Student: The target is GimC subunit beta, from Archaea, and the binder is a nanobody.

Target sequence: MTEPAELRTELQTLAQELQMAAQQVATVNSQVRELEGSLEALQKQPKDRPVYRQVGPLLLEVEDRDELISELGSSIEKLQQHRRRLEEGEQKLRERYEQVVEQFEGSA

Starting design: DVQLVESGGGLVQPGGSLRLSCAASGFTSLIFSMGWFRQAPGKEREFIGSIDGMLGRYFYAVSEKGRFTISRDNSKNTLYLQMNSLRPEDTAVYYCAAVTLGGGGLKFYWGQGTLVTVSS

Backbone model:
């Protein structure tokens, strides 16, 4: 069985790793919300009003609005896949944390 | 061999600046996130900030916003920490962490640290 001091050290490390993992999930959630908002706004833009996008230092008029809608949708889907993988990883890390807490409490 | 090597630590006077580097090598999986932590004597390891390599977004602990800036050179897998207006309370060992995400979940890698001493 692992010594209590080793379990305490592992708990401290896992807590720090969970903090970083949670921040990464929050970051992806924020980005997904921003892109979803952009897609909604683009879909509401009247057909006779121009749409522009920034490419580096340039502001370029969008020629094919339907293509931009498709690109945004694809980007959102890729971020959602990334979010799901991060959430699964965070959950596994949290399960490990809980296992170590149980071992620590049982060894006291 | 997977390595994270911190460098750039040393002795600096209060009000001074330092730039820390963390070079990552030997990774076979994509590093999706890197971050900085520090540990002052007698204290727990403290989060400073991180970057999500997929999004290029930076996240900082609230207490460090404004004095510390994280940046990354993707071509070299190197993370930087620019520290300005240093105070004696910033004296600590500074650690780099890298995170990979694979089928087995999140895996964290830690460097051995670089000592920063802020003293007059």
């Amino acid at each position: 069985m692992t010594e209590p001091a080793e379990l305490r050290t592992e708990l401290q490390t896992l807590a720090q790793e969970l903090q970083m993992a949670a921040q990464q999930v929050a970051t992806v959630n924020s980005q997904v919300r921003e892109l979803e908002g952009s897609l909604e706004a683009l879909q509401k833009q009247p057909k006779d009003r121009p749409v522009y996008r920034q490419v580096g230092p340039l502001l370029l008029e969008v020629e094919d609005r339907d293509e931009l809608i498709s690109e945004l949708g694809s980007s959102i889907e890729k971020l959602q896949q990334h979010r799901r993988r991060l959430e699964e990883g965070e959950q596994k890390l949290r399960e490990r944390y809980e296992q170590v807490v149980e071992q620590f409490e049982g060894s006291a | 061999d997977v390595q994270l090597v911190e460098s750039g630590g040393g002795l600096v006077q209060p009000g001074g600046s330092l730039r820390l580097s963390c070079a990552a090598s030997g990774f076979t999986s994509l590093i999706f996130s890197m971050g900085w932590f520090r540990q002052a004597p007698g204290k727990e390891r403290e989060f400073i900030g991180s970057i999500d390599g997929m999004l290029g977004r930076y996240f900082y602990a609230v207490s460090e916003k404004g004095r510390f800036t994280i940046s990354r050179d993707n071509s070299k897998n190197t993370l930087y920490l620019q520290m300005n207006s240093l105070r004696p309370e910033d004296t600590a060992v500074y650690y780099c962490a890298a995170v990979t995400l694979g089928g087995g979940g999140l895996k964290f890698y830690w460097g051995q640290g670089t000592l920063v001493t802020v003293s007059s």

Numbering is sequential along each chain, with no antibody scheme. How does the design sit?

Tutor: All the structures here are computed, and each verdict on binding is a prediction, not a measurement. The nanobody lies against the target's helices. Its CDR1 meets target Gln24, CDR2 covers the area around Gln31, Leu79 and His82, and CDR3 reaches from Glu17 and Met20 to Leu86 and Lys92. The framework joins in, with binder Phe37, Arg45, Phe47 and Trp110 touching target Met20, Gln16, Gln23 and Glu17, respectively.

Student: The first trial is F32D, in CDR1. What happens?

Tutor: Binder Phe32 rests against target Gln24, His82 and Leu86. Predicted affinity rises sharply, and this variant becomes the current lead. Asp32 hydrogen-bonds to Gln24, as binder Asp52 now does too. A small polar group probably suits the space beside that glutamine better than a bulky ring.

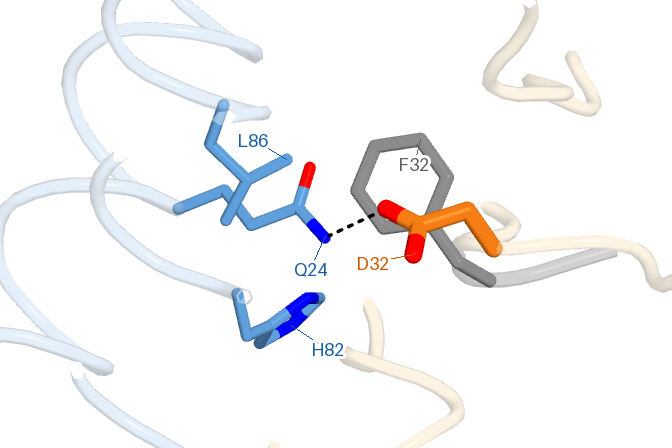
F32D beside target Gln24, His82 and Leu86, with the old side chain gray, the new one orange and target residues blue. Dashes in these pictures mark polar contacts in a single prediction; the description keeps to bonds found in a majority of the models.

Student: What about R57F/F59Q, in CDR2?

Tutor: Arg57 touches target Thr27, hydrogen-bonds to Gln31 and forms a salt bridge with Glu34, while Phe59 lies against Gln23, Gln24 and Thr27. The modelled interaction gets weaker, so neither change is kept. Phe57 contacts Gln31, and Gln59 touches Gln23 and bonds to Thr27. Binder Asp32 and Asp52 lose their hydrogen bonds to Gln24, which may explain the decline.

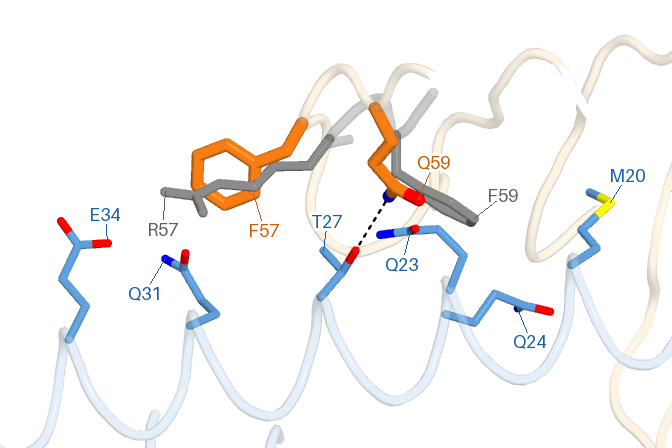
R57F/F59Q with target Gln23, Gln24, Thr27, Gln31 and Glu34.

Student: And S33E/R57T?

Tutor: Ser33, in CDR1, hydrogen-bonds to target Gln24, and Arg57 has the contacts just described. Predicted affinity holds about level, and the current lead stays. Glu33 leans on target Met20 and Gln24, while Thr57 keeps only Thr27. The salt bridge may be dispensable, though the changes could offset each other.

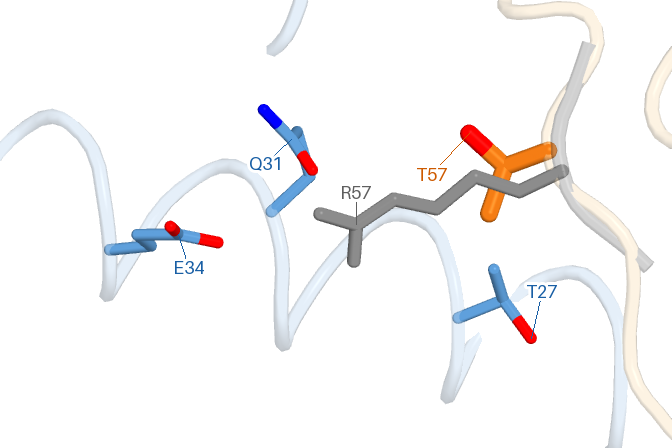
R57T with target Thr27, Gln31 and Glu34.

Student: How does S33Y/V99W/L101W fare?

Tutor: Ser33 bonds to target Gln24. In CDR3, Val99 grazes target Met20, and Leu101 sits against Arg85 and Leu86. The combination is strongly disfavored by the calculation and is dropped. No reliable pose emerges. Three larger aromatic side chains may overcrowd the interface, but none can be singled out.

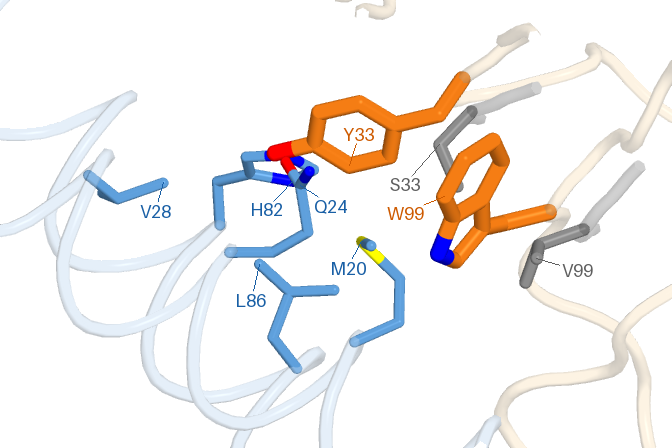
S33Y and V99W with target Met20, Gln24, Val28, His82 and Leu86.

Student: What does L55I/Y58T do in CDR2?

Tutor: Leu55 nestles among target Thr27, Val28, Gln31 and Leu79, whereas Tyr58 has no lasting target contact. The modelled interaction gets stronger, so both changes join F32D in the current lead. Ile55 meets the same residues, and Thr58 also lacks a steady partner. Isoleucine's branching might fit this partly hydrophobic patch better, but the contacts don't explain the gain or assign it to either change.

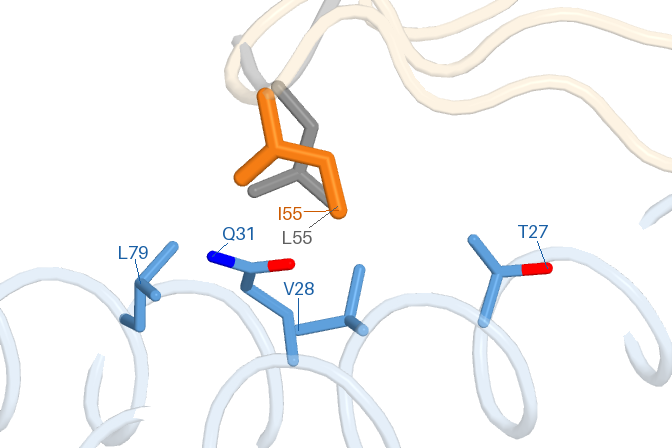
L55I with target Thr27, Val28, Gln31 and Leu79.

Student: What comes of L30N/R57K?

Tutor: Leu30, in CDR1, has no stable hold on the target. Arg57 now engages target Ser30 along with Thr27, Gln31 and Glu34. The calculation shows no clear preference, so the current lead stands. Asn30 stays unengaged, and Lys57 retains only Thr27, suggesting that arginine's polar contacts add little.

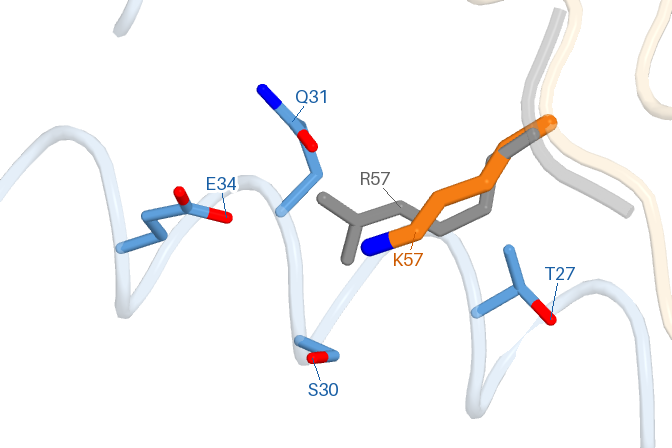
R57K with target Thr27, Ser30, Gln31 and Glu34.

Student: And D52I/L101Q/F108T?

Tutor: Asp52, in CDR2, hydrogen-bonds to target Gln24 and His82. In CDR3, Leu101 contacts target Arg85 and Leu86, and Phe108 lies against Glu17 and Met20. Predicted affinity falls steeply, and the set is discarded. The binder can't be placed with confidence. Losing aspartate's hydrogen bonds, losing hydrophobic packing, or both could be responsible.

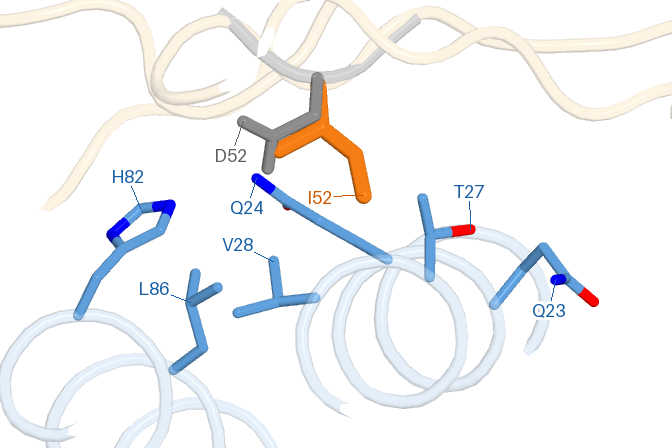
D52I laid onto the earlier design's pose, with target Gln24, Val28 and His82.

Student: What about D52K/F108Y?

Tutor: Again, Asp52 links target Gln24 and His82, and Phe108 covers Glu17 and Met20. The modelled interaction gets much weaker, so neither is retained. There is no dependable pose to inspect. Lysine reverses a charge and adds length, while tyrosine adds a hydroxyl to a packed ring. Either might disrupt the fit.

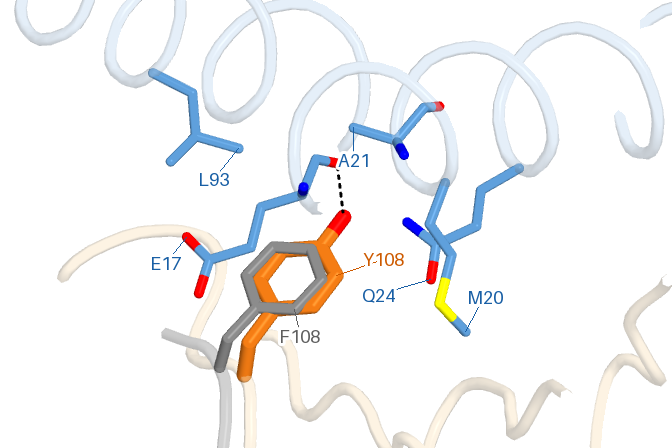
F108Y with target Glu17, Met20, Ala21, Gln24 and Leu93.

Student: What does R57K do alone?

Tutor: Arg57 touches target Thr27, bonds to Ser30 and Gln31, and pairs with Glu34. Predicted affinity is essentially unchanged, and arginine stays. Lys57 only brushes Thr27 and Gln31. Hydrogen bonds and salt bridges compete with water, which may be why these ones seem to be worth so little.

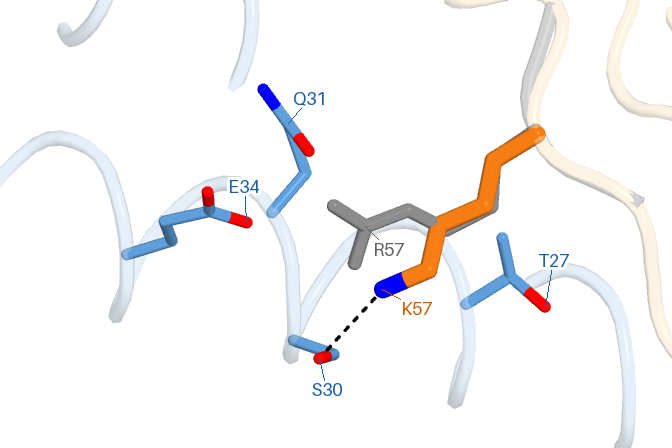
R57K beside target Thr27, Ser30, Gln31 and Glu34.

Student: How about G104R/G105A/L106R, in CDR3?

Tutor: Both glycines skim target Lys92, Gly105 also skims target Gly89, and Leu106 rests on Gly89. The calculation heavily disfavors this variant, leaving the current lead in place. Arg104 and Ala105 find no steady partner, Arg106 touches target Gly89 and Leu93, and binder Gly103 loses its backbone hydrogen bond to Lys92. Replacing glycines may distort the loop, and added positive charge near Lys92 may be unwelcome.

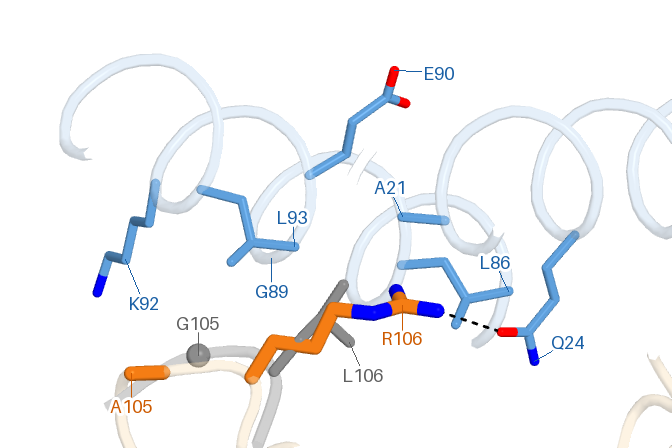
G105A and L106R with target Gly89, Glu90, Lys92 and Leu93.

Student: What happens with I55Y?

Tutor: Ile55 fits among target Thr27, Val28, Gln31 and Leu79. Predicted affinity falls, so isoleucine remains. Tyr55 keeps only Gln31 and Leu79, and binder Phe47 loses contact with target Met20 and Gln23. The ring is probably too large for this spot and shifts the binder.

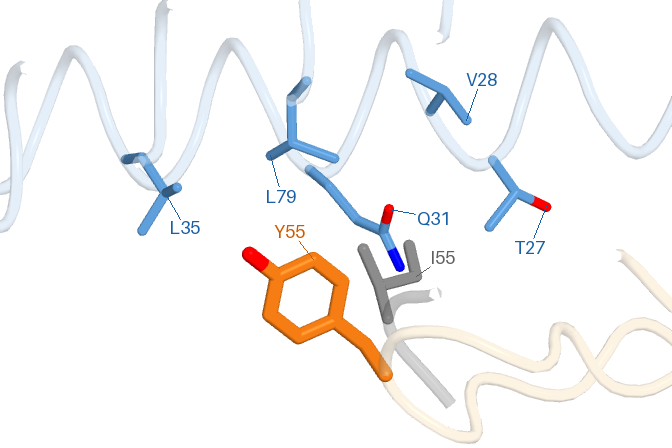
I55Y with target Thr27, Val28, Gln31, Leu35 and Leu79.

Student: And M54W/I55V/F108Y?

Tutor: Met54, in CDR2, lies on target Leu79 and His82, Ile55 fills the adjoining patch, and Phe108 meets Glu17 and Met20. The modelled interaction weakens greatly, and the changes are set aside. No trustworthy pose results. F108Y was also in an earlier steep loss, making it a suspect, but tryptophan's bulk or valine's shorter reach could contribute.

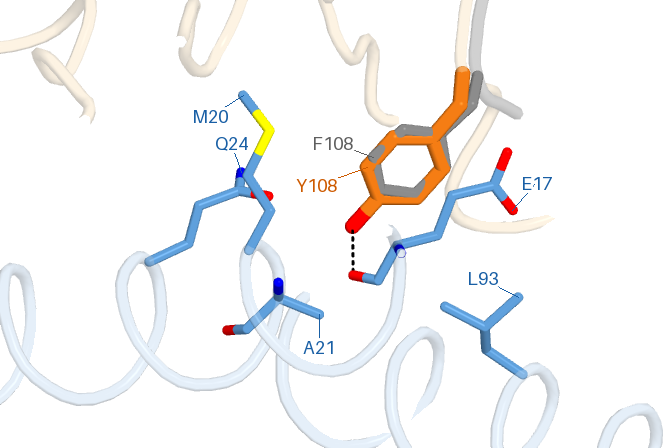
F108Y beside target Glu17, Met20, Ala21, Gln24 and Leu93.

Student: How does S33A/F108L turn out?

Tutor: Ser33 sits against target Gln24, and Phe108 against Glu17 and Met20. Predicted affinity falls a long way, so the current lead is retained. The new contacts are too uncertain to read. Leucine is hydrophobic but may not replace a flat aromatic face, although the alanine's share is unknown.

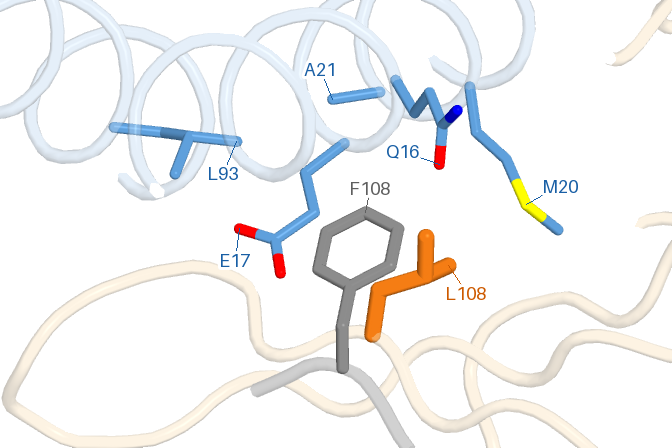
F108L with target Gln16, Glu17, Met20, Ala21 and Leu93.

Student: What about M54L/F108D?

Tutor: Met54 contacts target Leu79 and His82, while Phe108 contacts Glu17 and Met20. This pair is strongly disfavored and isn't carried forward. The prediction settles on no clear arrangement. Asp108 seems the likelier cause, being the more drastic chemical change, but this trial can't separate them.

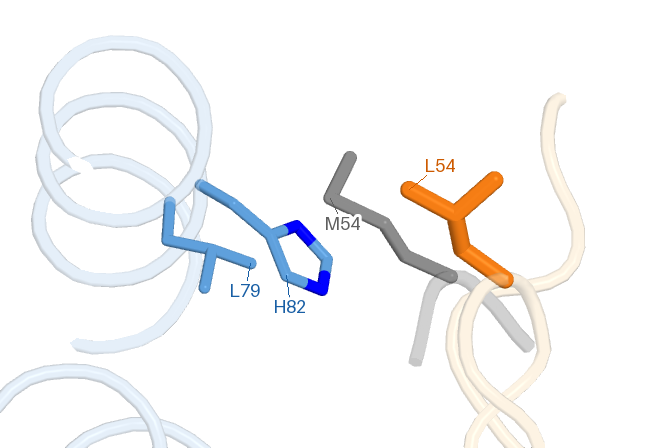
M54L laid onto the earlier design's pose, with target Leu79 and His82.

Student: And S33G/F59N/G103Q, with a change in each CDR?

Tutor: Ser33 touches target Gln24, Phe59 touches Gln23, and Gly103 makes a backbone hydrogen bond to Lys92. Predicted affinity rises, and all three enter the current lead. Gly33 only grazes target Met20 and Gln24, Asn59 keeps Gln23 and bonds to Thr27, and Gln103 preserves the backbone bond. Binder Asp52 gains packing against target Val28 and His82, so CDR2 may settle more closely. No single change earns the credit, and Gln59 bonded to Thr27 too, in a disfavored variant.

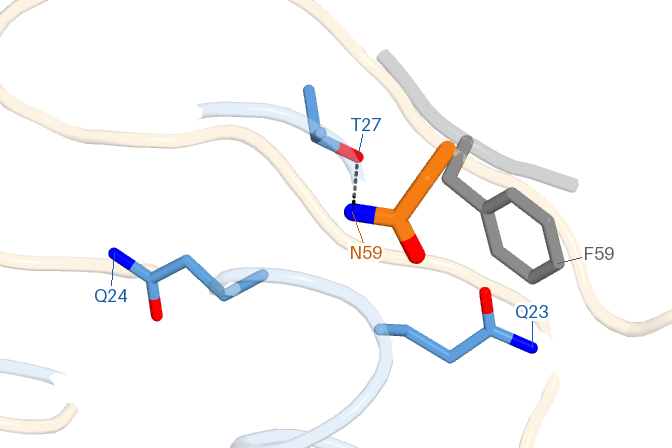
F59N with target Gln23, Gln24 and Thr27.

Student: What does F108D do by itself?

Tutor: Phe108 still lies against target Glu17 and Met20. The modelled interaction gets far weaker, so phenylalanine stays. No credible pose remains, and here the loss belongs to this position alone. Aspartate probably removes the packing on methionine while bringing a negative charge close to the glutamate.

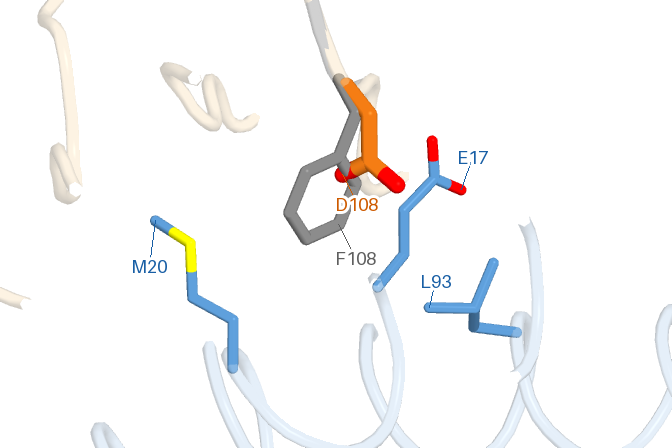
F108D laid onto the earlier design's pose, with target Glu17, Met20 and Leu93.

Student: And M54L by itself?

Tutor: Met54 rests on target Leu79 and His82. Predicted affinity hardly moves, and the current lead keeps methionine. Leu54 holds on to His82 but loses Leu79, apparently at little cost. That supports F108D as the cause of the loss when they were paired.

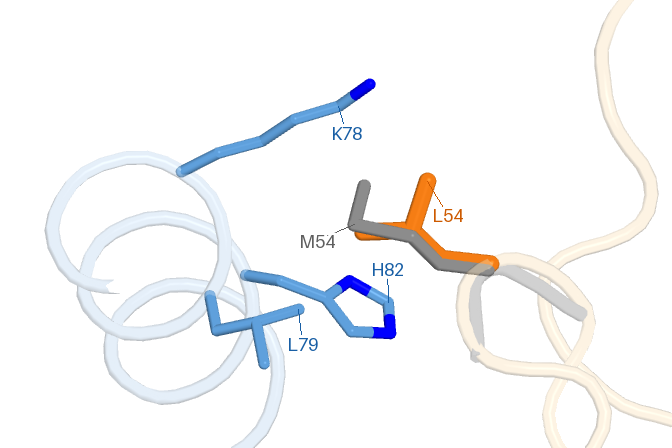
M54L with target Lys78, Leu79 and His82.

Student: Which design ranks highest overall?

Tutor: The one carrying F32D/S33G/L55I/Y58T/F59N/G103Q. Its predicted affinity is far above the starting design's, and its interface is modelled with confidence.

Final design: DVQLVESGGGLVQPGGSLRLSCAASGFTSLIDGMGWFRQAPGKEREFIGSIDGMIGRTNYAVSEKGRFTISRDNSKNTLYLQMNSLRPEDTAVYYCAAVTLGQGGLKFYWGQGTLVTVSS

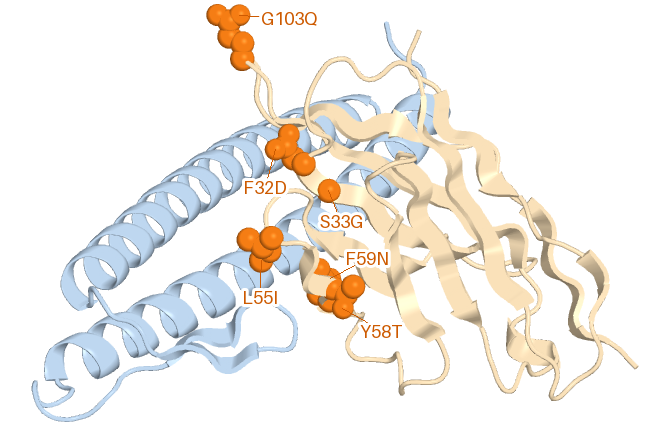
The whole final complex, with the target pale blue, the binder pale orange and side chains that differ from the start as orange spheres.

Student: So what does this target want from a binder?

Tutor: The predictions favor aromatic packing around target Met20, supplied by binder Phe108 with framework Phe37 and Phe47, and flanked by Trp110 on target Glu17. Every variant replacing Phe108 is strongly disfavored, though only aspartate is tried alone.

Around target Gln24, they favor small polar side chains. Binder Asp32 gives the clearest single gain, and Asp52 bonds to both Gln24 and His82, although its own contribution is never isolated. A branched aliphatic residue such as Ile55 suits the patch at target Val28 and Leu79, while binder Leu101 and Leu106 provide packing from Arg85 to Gly89. Gly33, Thr58, Asn59 and Gln103 have support only in combination. There is some freedom at binder position 54, which accepts leucine, and at 57, which accepts lysine.

The predictions argue against phenylalanine at 32, tyrosine at 55 and aspartate at 108. They also disfavor loading 33, 99 and 101 with large rings together, or swapping the glycines and leucine at 104 to 106 for an arginine-rich stretch.